Interviewer: The target is a TRAM domain-containing protein from Bacteroidota, possibly a single domain of it, and the binder is a nanobody.

Target sequence: MGGGGSYSRYSRRIPDNNPEDNCDKLHFITDLQKIQQNITKYNVDDILEVKLDVVNNIYVEGNHGICGYITAMSATQLIRCLKKGKQFIATILSISNTSCRVEVTPL

Starting nanobody: QVQLVESGGGLVQAGGSLKVSCAASGRTDNILFQAWFRQAPGKEREFVSGIGRRGLKFYADSVKGRFTISRDNTKNTVSLQMDSLKPEDTAVYYCAAFERTSSDDGDYKLETYWGQGTQVTVSS

This is the structural model for those sequences.
């Protein structure tokens, strides 16, 4: 059963960015974009759901509706992980009427 | 610190129901998220269900509609009602708490505490 795949040679030409291998380690802090008017109903330490809409916008939603959107550098990887069914939470670290910083954590 | 104690595991026939509970004690004021994970032999630990401080509930796709998470704040207890159990639900079920801790360095730090686990066995 020797022989053979092309796997190791081709893998070395591609950056070590396999999203499947990294979903459990995809953890980052970001400022939410497109902050919604209901942001005033949320508080530091709130745990929010990270969700994907049908056009691949990543939004963050709690009991009072959508808080904002994620457009960070990790967004492409996060979209792939979400499409595979991996779940994430967003924890509010700081918040104002116009800003919301979250920590995104895989479950 | 936070101590987590699971109870309620056992043996049940497929199609049956079981409730597991997790009592938290110690410093619980900074627990932001409480969750159940499970690990079957030879498998990675996987997320099952969780509940946030303000009540938002989370479920893995494999258990949606069959499992219900709830919290009793007067007893500091999170429970998982498991209905329509299948043999593939057989696992050790672990309670977890996600705690915001302050460090002396001022760094934000979200730490996870684990219970000892409780065995759930679903026979066919």
């Amino acid at each position: 059963m020797g022989g053979g795949g092309s796997y190791s040679r081709y893998s070395r030409r591609i950056p070590d960015n396999n999203p499947e291998d990294n979903c459990d380690k995809l953890h980052f802090i970001t400022d939410l974009q497109k902050i919604q008017q209901n942001i005033t109903k949320y508080n530091v330490d709130d745990i929010l759901e990270v969700k994907l809409d049908v056009v691949n916008n990543i939004y963050v939603e709690g009991n009072h509706g959508i808080c904002g959107y994620i457009t960070a550098m990790s967004a492409t990887q996060l979209i792939r992980c979400l499409k595979k069914g991996k779940q994430f939470i967003a924890t509010i670290l700081s918040i104002s009427n116009t800003s919301c910083r979250v920590e995104v954590t895989p479950l | 610190q936070v101590q987590l104690v699971e109870s309620g595991g056992g043996l049940v026939q497929a199609g049956g129901s079981l409730k597991v509970s997790c009592a938290a004690s110690g410093r619980t004021d900074n627990i932001l998220f409480q969750a159940w994970f499970r690990q079957a032999p030879g498998k990675e630990r996987e997320f099952v269900s969780g509940i946030g401080r303000r009540g938002l509930k989370f479920y893995a796709d494999s258990v949606k509609g069959r499992f219900t998470i709830s919290r009793d704040n007067t007893k500091n207890t999170v429970s998982l009602q498991m209905d329509s159990l299948k043999p593939e639900d057989t696992a050790v079920y672990y309670c977890a708490a996600f705690e915001r801790t302050s460090s002396d360095d001022g760094d934000y730090k979200l730490e996870t505490y684990w219970g000892q686990g409780t065995q759930v066995t679903v026979s066919s």

Where is the site?

Designer: Mostly on strands, where the target's hydrophobic Ile47, Ile89 and Leu93 lie near its acidic Asp45 and Asp46. Numbering is sequential along each chain, not an antibody scheme. All structures and binding outcomes here are computed estimates, not measurements.

Interviewer: The first trial changes the nanobody by Arg54Gln + Tyr108Phe. What happens?

Designer: Arg54, in CDR2, forms a salt bridge with target Asp46 and hydrogen-bonds to the target's Lys41 backbone. Tyr108, in CDR3, rests on target Leu93. The variant scores above the start and becomes the baseline, the design that further substitutions build on. Gln54 gives up those bonds but still touches Asp46, and Phe108 stays on Leu93. Shedding the hydroxyl may suit that hydrophobic spot, though neither substitution is isolated.

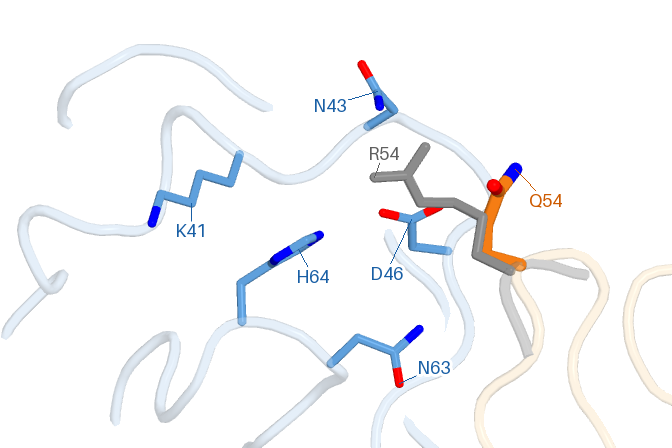
Arg54Gln near target Lys41, Asp46 and Asn63, with the old side chain gray, the new one orange and target residues blue. These views use one predicted model apiece and draw its polar contacts as dashes; the text goes by what most predictions agree on, which may be fewer bonds.

Interviewer: What about Leu32His + Tyr59Phe + Arg100Pro?

Designer: Leu32, in CDR1, lies against target Asp45 and Ile47. Tyr59's backbone bonds to target Gln87, and Arg100, in CDR3, pairs with Asp45. Predicted binding is far weaker, with no reliable placement of the nanobody. Proline removes a charge partner and restricts the loop, which may contribute.

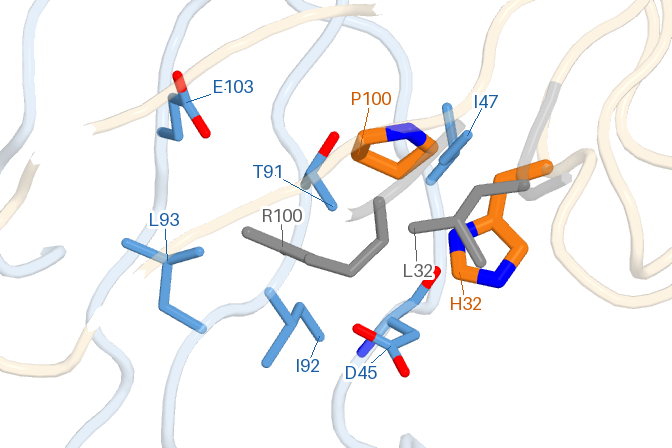
Leu32His and Arg100Pro near target Asp45 and Ile47.

Interviewer: And Phe33Arg + Arg53Lys + Arg100Leu?

Designer: Phe33 covers target Ile47, Ile89 and Leu107, while both arginines pair with target Asp45. This scores far below the baseline, and the binding position is uncertain. A charge in place of Phe33 probably suits that hydrophobic patch poorly.

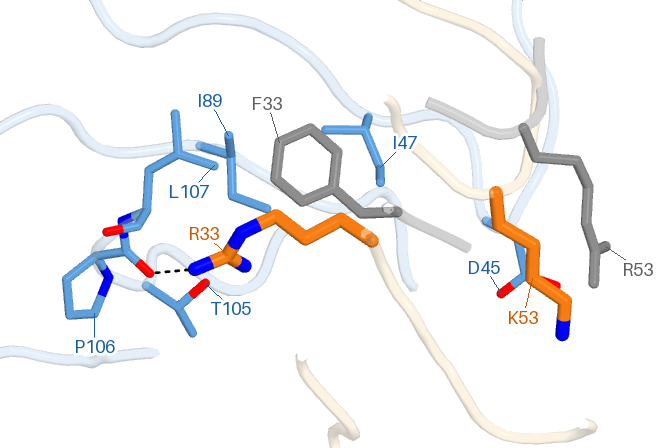
Phe33Arg and Arg53Lys near target Asp45, Ile47, Ile89 and Leu107.

Interviewer: How does Leu32Phe + Leu56Phe + Leu110Met fare?

Designer: Leu32 touches target Asp45 and Ile47, Leu56 target Leu48, Gly62 and Asn63, and Leu110 target Thr105. The variant is predicted to bind far more weakly. The nanobody shifts: Met110 reaches target His27, but Phe32 only grazes the surface, Phe56 leaves Leu48, and the backbone bonds from binder Gln54 and Tyr59 disappear. The rings may fit less well than leucine.

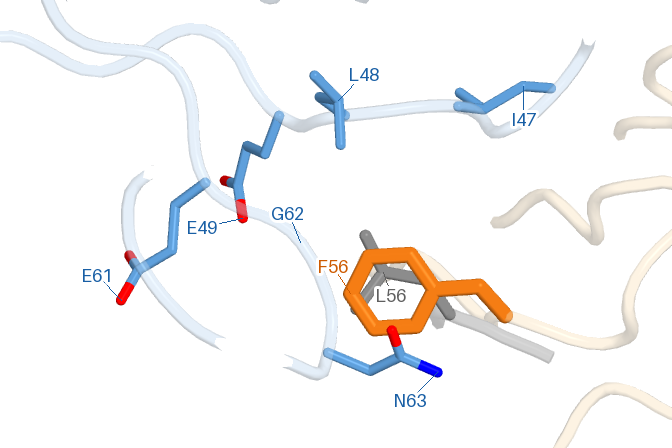
Leu56Phe near target Leu48, Gly62 and Asn63.

Interviewer: Next is Gly55Lys + Phe108Ile + Leu110Ile.

Designer: Gly55 brushes target Asn63, Phe108 sits on target Leu93, and Leu110 on target Thr105. Predicted binding is much weaker. Lys55 finds no lasting partner, Ile108 keeps Leu93, Ile110 makes only light contact, and binder Leu56 slips off target Leu48. Losing glycine's flexibility may disturb CDR2.

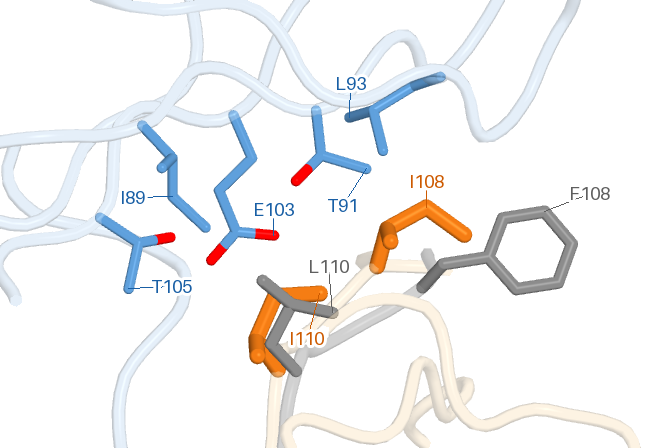
Phe108Ile and Leu110Ile near target Leu93, Glu103 and Thr105.

Interviewer: What does Phe33His + Arg100Gln + Phe108Trp do?

Designer: It alters the ring on the target's Ile47 patch, a salt bridge to target Asp45 and the ring on target Leu93. It scores far below the baseline, without a dependable pose. Histidine is more polar than phenylalanine and glutamine is uncharged, so packing and charge pairing may both suffer.

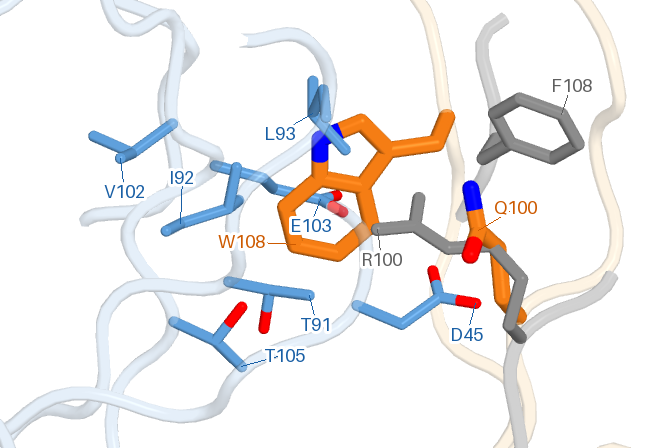
Phe108Trp and Arg100Gln overlaid on the baseline pose, near target Asp45 and Leu93.

Interviewer: And Leu32Met + Phe58Trp + Leu110Ile?

Designer: The leucines touch target Asp45, Ile47 and Thr105, and Phe58, in CDR2, spans target Ile47, Leu48, Glu49 and Ile89. Predicted binding is far weaker, and no convincing complex emerges. Everything stays hydrophobic, so shape may be the problem, perhaps tryptophan's bulk.

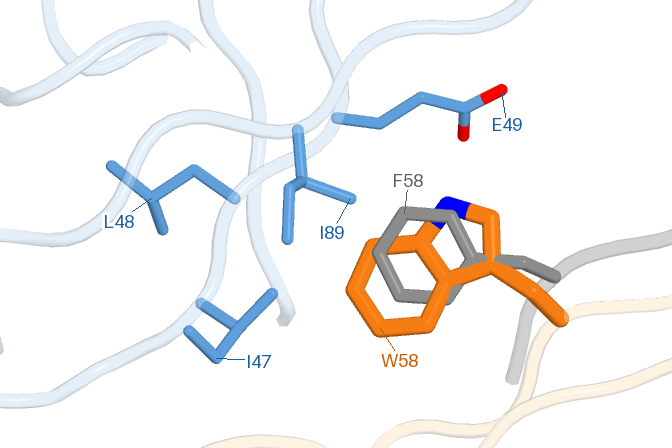
Phe58Trp near target Ile47, Leu48, Glu49 and Ile89.

Interviewer: What about Phe58Tyr + Lys109Arg?

Designer: Phe58 lies across the target's Ile47 strand and Ile89, while Lys109 just brushes target Glu103. The pair scores far below the baseline. Tyr58 hydrogen-bonds to the Ile47 backbone but leaves Ile89, and binder Gln54 loses its bond to target Asn63. Arg109 approaches the like charge of target Arg9. Displaced packing or repulsion could be responsible.

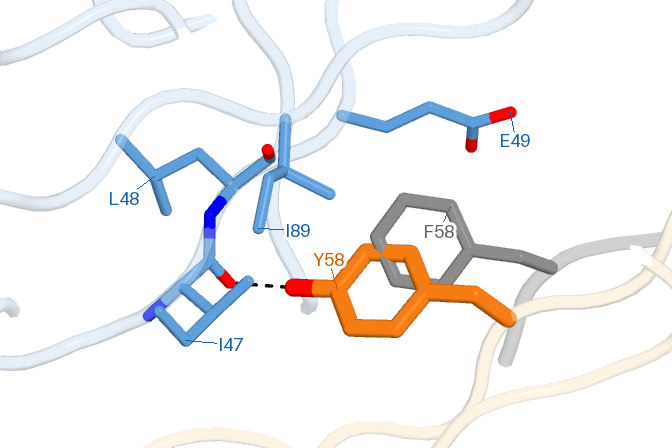
Phe58Tyr near target Ile47, Glu49 and Ile89.

Interviewer: Then Leu32His + Gly52Leu?

Designer: Leu32 and Gly52, in CDR2, both meet target Ile47, the glycine only faintly. This variant is predicted to bind much more weakly. It docks differently, with Leu52 on Ile47 and His32 hydrogen-bonded to target Glu103. Leucine may need more room than the original arrangement allows.

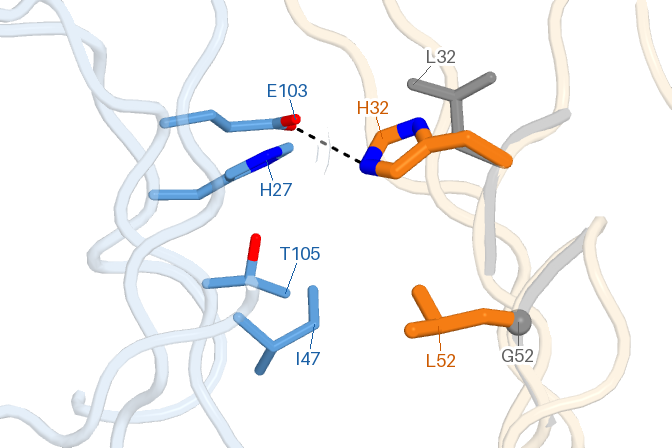
Leu32His and Gly52Leu near target Ile47 and Glu103, with the baseline overlaid on the variant's pose.

Interviewer: How about Leu32Asp + Leu56Val?

Designer: Leu32 rests on target Asp45 and Ile47, and Leu56 on target Leu48, Gly62 and Asn63. Predicted binding is far weaker, with the pose unresolved. Aspartate would put a negative charge beside Asp45, and valine has less reach.

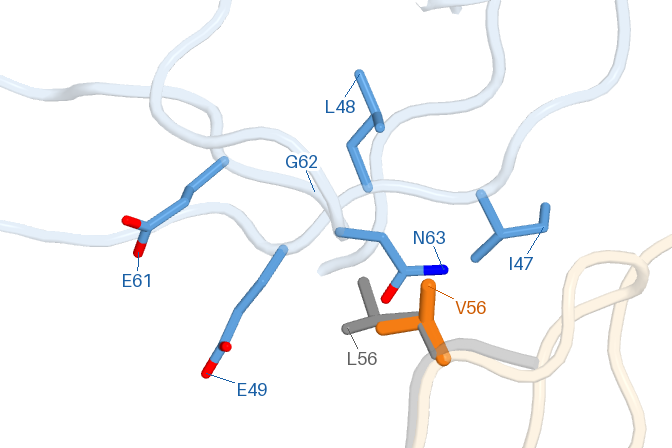
Leu56Val overlaid on the baseline pose, near target Leu48, Gly62 and Asn63.

Interviewer: And Gly52Ala + Gly106Ser + Asp107Pro?

Designer: Gly52 skims target Ile47, while Gly106 and Asp107, in CDR3, have no lasting contacts. The variant is predicted to bind more tightly and becomes the baseline. Ala52 packs against Ile47, Ser106 stays free, and Pro107 grazes target Ile29. Binder Gln54 gains a bond to the Ile47 backbone, though Phe58 leaves target Leu48.

CDR3 also resettles. Phe108 now lies on target His27, Phe28, Ile29 and Glu103, and the backbones of Lys109 and Leu110 bond to Glu103. The methyl may fill a small gap while proline steadies the loop, but the credit cannot be divided.

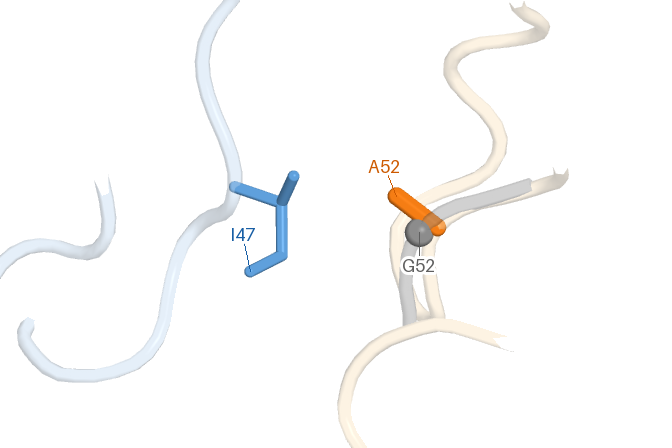
Gly52Ala beside target Ile47.

Interviewer: What follows from Arg53Tyr + Leu56Ile + Phe58Pro?

Designer: Arg53 pairs with target Asp45, Leu56 touches target Leu48, and Phe58 covers target Ile47, Glu49 and Ile89. This scores below the new baseline. Ile56 spreads along the Ile47 strand, but Tyr53 has no steady partner and Pro58 makes scant contact. The added packing apparently cannot replace a salt bridge and a ring.

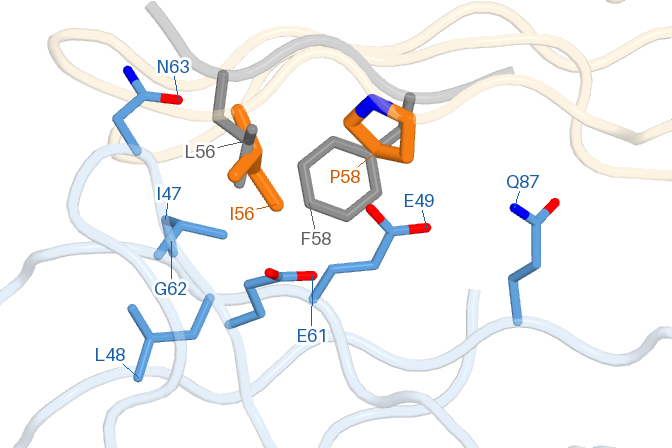
Leu56Ile and Phe58Pro near target Ile47, Leu48, Glu49 and Gln87.

Interviewer: And Phe98Ile + Arg100Asp + Phe108Leu, all in CDR3?

Designer: Phe98 touches target Leu107, Arg100 pairs with target Asp45, and Phe108 lies on the target's His27 to Ile29 stretch. Predicted binding is weaker. Ile98 only skims target Ile89, Asp100 faces Asp45 with the same charge, and Leu108 moves to target Leu93. The backbone bonds to target Glu103 vanish, so repulsion and a displaced loop probably both matter.

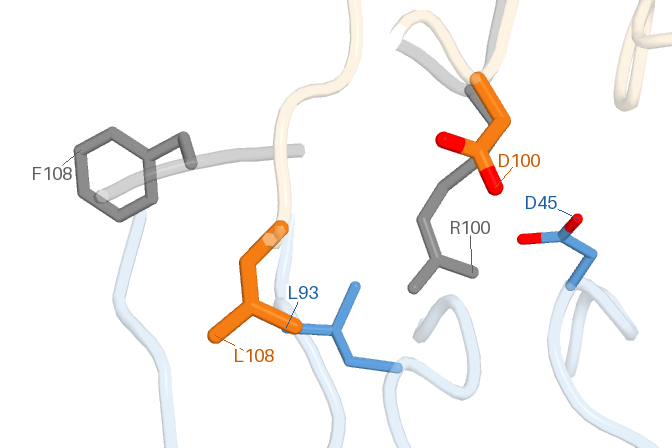
Phe108Leu and Arg100Asp near target Asp45 and Leu93, with the baseline overlaid on the variant's pose.

Interviewer: What about Leu32Thr + Ala52Val + Arg53Ser?

Designer: Leu32 and Ala52 share target Ile47, and Arg53 pairs with target Asp45. The variant scores far below the baseline. Val52 keeps Ile47, but Thr32 hardly reaches it, Ser53 has no partner, and binder Phe33 loses Ile47 and target Ile89. Valine may crowd the patch just as the salt bridge goes.

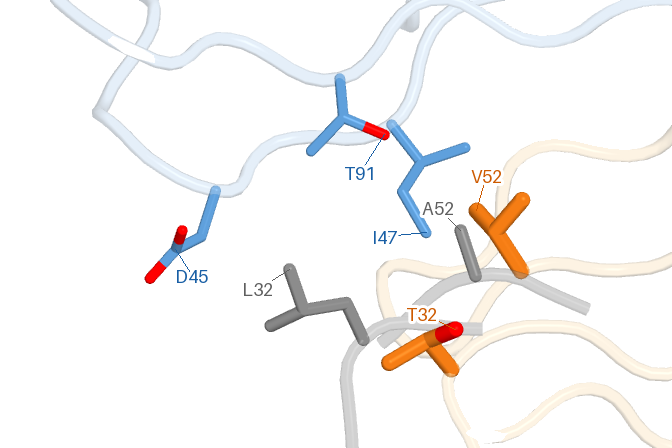
Leu32Thr and Ala52Val near target Asp45 and Ile47.

Interviewer: How does Leu32Trp + Phe58Met + Phe108Gln do?

Designer: Leu32 and Phe58 both touch target Ile47, and Phe108 covers target His27 to Ile29. It is predicted to bind more weakly. Trp32 keeps Ile47, Met58 loses it, and Gln108 trades ring packing for backbone bonds to target His27 and Glu103. Binder Arg53, Gln54 and Tyr59 lose polar links, suggesting that the altered shapes unsettle CDR2.

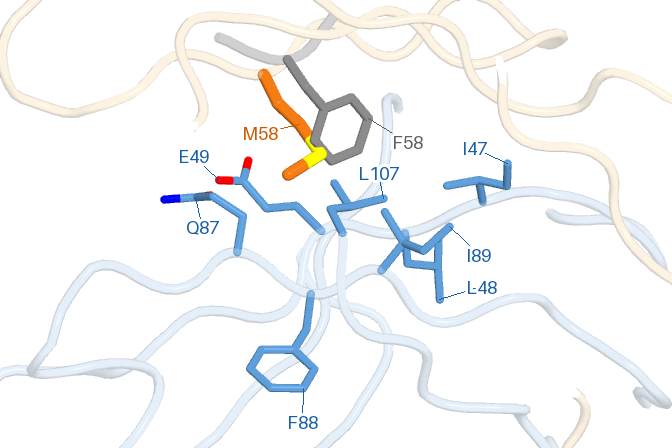
Phe58Met near target Ile47, Glu49 and Ile89.

Interviewer: Next, Leu56Ile + Phe98Leu + Phe108Met?

Designer: The old residues touch target Leu48, Leu107 and His27 to Ile29, respectively. Predicted binding is weaker. Ile56 moves to target Gly62 and Asn63, Leu98 makes only glancing contacts, and Met108 goes to target Leu93. The backbone bonds to target Glu103 disappear again, hinting that the aromatic rings help position CDR3.

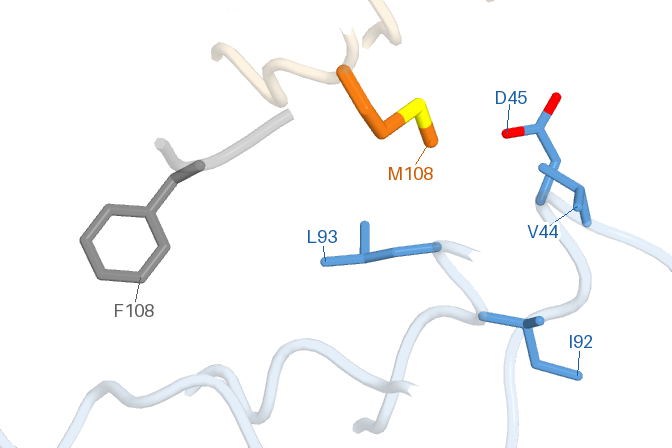
Phe108Met near target Leu93, with the baseline overlaid on the variant's pose.

Interviewer: And Leu32Val + Lys109Arg + Leu110Ile?

Designer: Leu32 meets target Asp45 and Ile47, Lys109 rests on target Leu93, and the backbones at 109 and 110 bond to target Glu103. This scores about level with the baseline, which stays. All those contacts survive, and Ile110 adds packing on target Thr91 and Glu103. The chemistry is similar, and backbone bonds need no particular side chain, which may explain the tolerance.

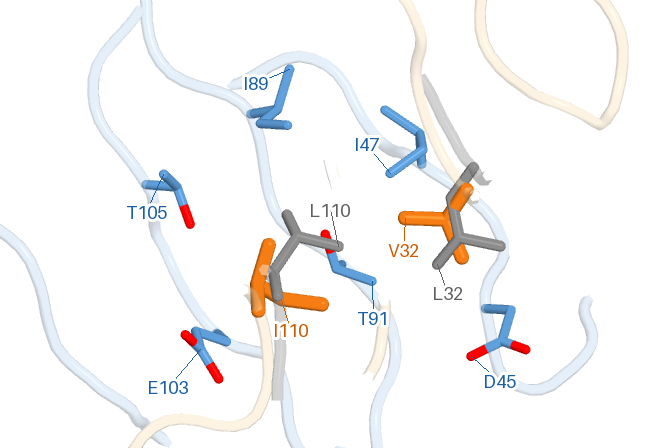
Leu110Ile and Leu32Val near target Asp45, Ile47, Thr91 and Glu103.

Interviewer: What about Gln54Met + Leu56Asn + Arg100Trp?

Designer: Gln54 hydrogen-bonds to target Ile47 and Asn63, Leu56 touches target Leu48, and Arg100 pairs with target Asp45. Predicted binding is far weaker, with no trustworthy pose. Each replacement plausibly mismatches its surroundings, removing a side-chain hydrogen bond, hydrophobic packing or a charge pair.

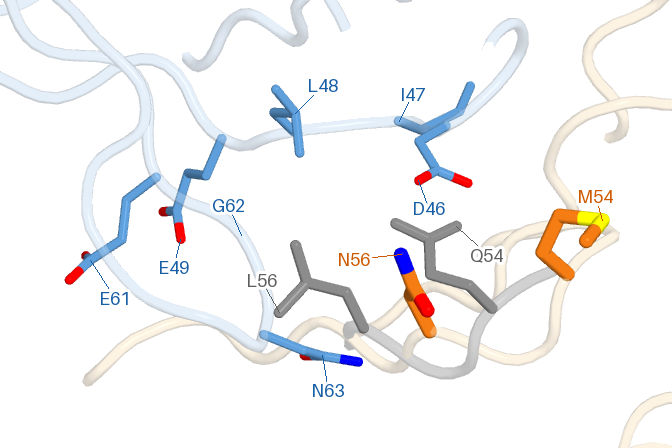
Gln54Met and Leu56Asn near target Asp46, Ile47, Leu48 and Asn63.

Interviewer: And Ala52Ile + Phe98Tyr + Lys109Asp?

Designer: Ala52 sits on target Ile47, Phe98 on target Leu107, and Lys109 on target Leu93 beside Glu103. The variant scores far below the baseline. The nanobody shifts, leaving Tyr98 and Asp109 without steady contacts. Ile52 holds Ile47 while binder Leu32 and Phe33 lose it. Crowding is a likely cause, and Glu103 may also repel the aspartate.

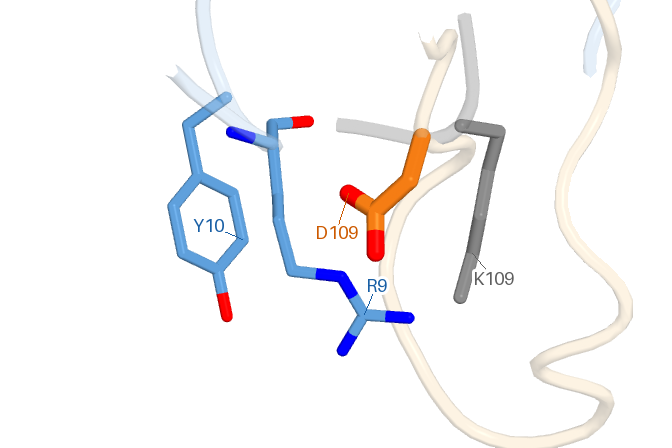
Lys109Asp with target Arg9 and Tyr10, with the baseline overlaid on the variant's pose.

Interviewer: Which design is best overall?

Designer: The one carrying Gly52Ala + Arg54Gln + Gly106Ser + Asp107Pro + Tyr108Phe. It scores far above the start, with a confidently predicted interface.

Its sequence: QVQLVESGGGLVQAGGSLKVSCAASGRTDNILFQAWFRQAPGKEREFVSGIARQGLKFYADSVKGRFTISRDNTKNTVSLQMDSLKPEDTAVYYCAAFERTSSDDSPFKLETYWGQGTQVTVSS

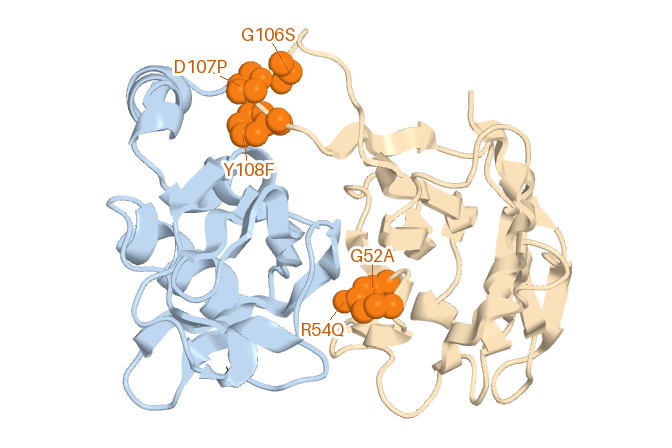
The final complex, with the target pale blue, the binder pale orange and side chains that differ from the start as orange spheres.

Interviewer: So what does this target want from a binder?

Designer: The predictions favor close hydrophobic cover over target Ile47, Ile89 and Leu107, from binder Phe33, Phe58 and Phe98, with leucine or valine at 32 and a small alanine at 52. In CDR2 they also favor Gln54 bonding to the target backbone and Leu56 on target Leu48. Binder Arg53 and Arg100 supply positive charge for target Asp45. In CDR3, the favored loop has Ser106 and Pro107, with Phe108 against target His27 to Ile29 and backbone bonds from 109 and 110 to target Glu103.

The predictions disfavor anything larger than alanine at binder position 52, replacing those rings or arginines, and acidic side chains near target Asp45 or Glu103. Since the substitutions all come in groups, each single-position preference remains an inference.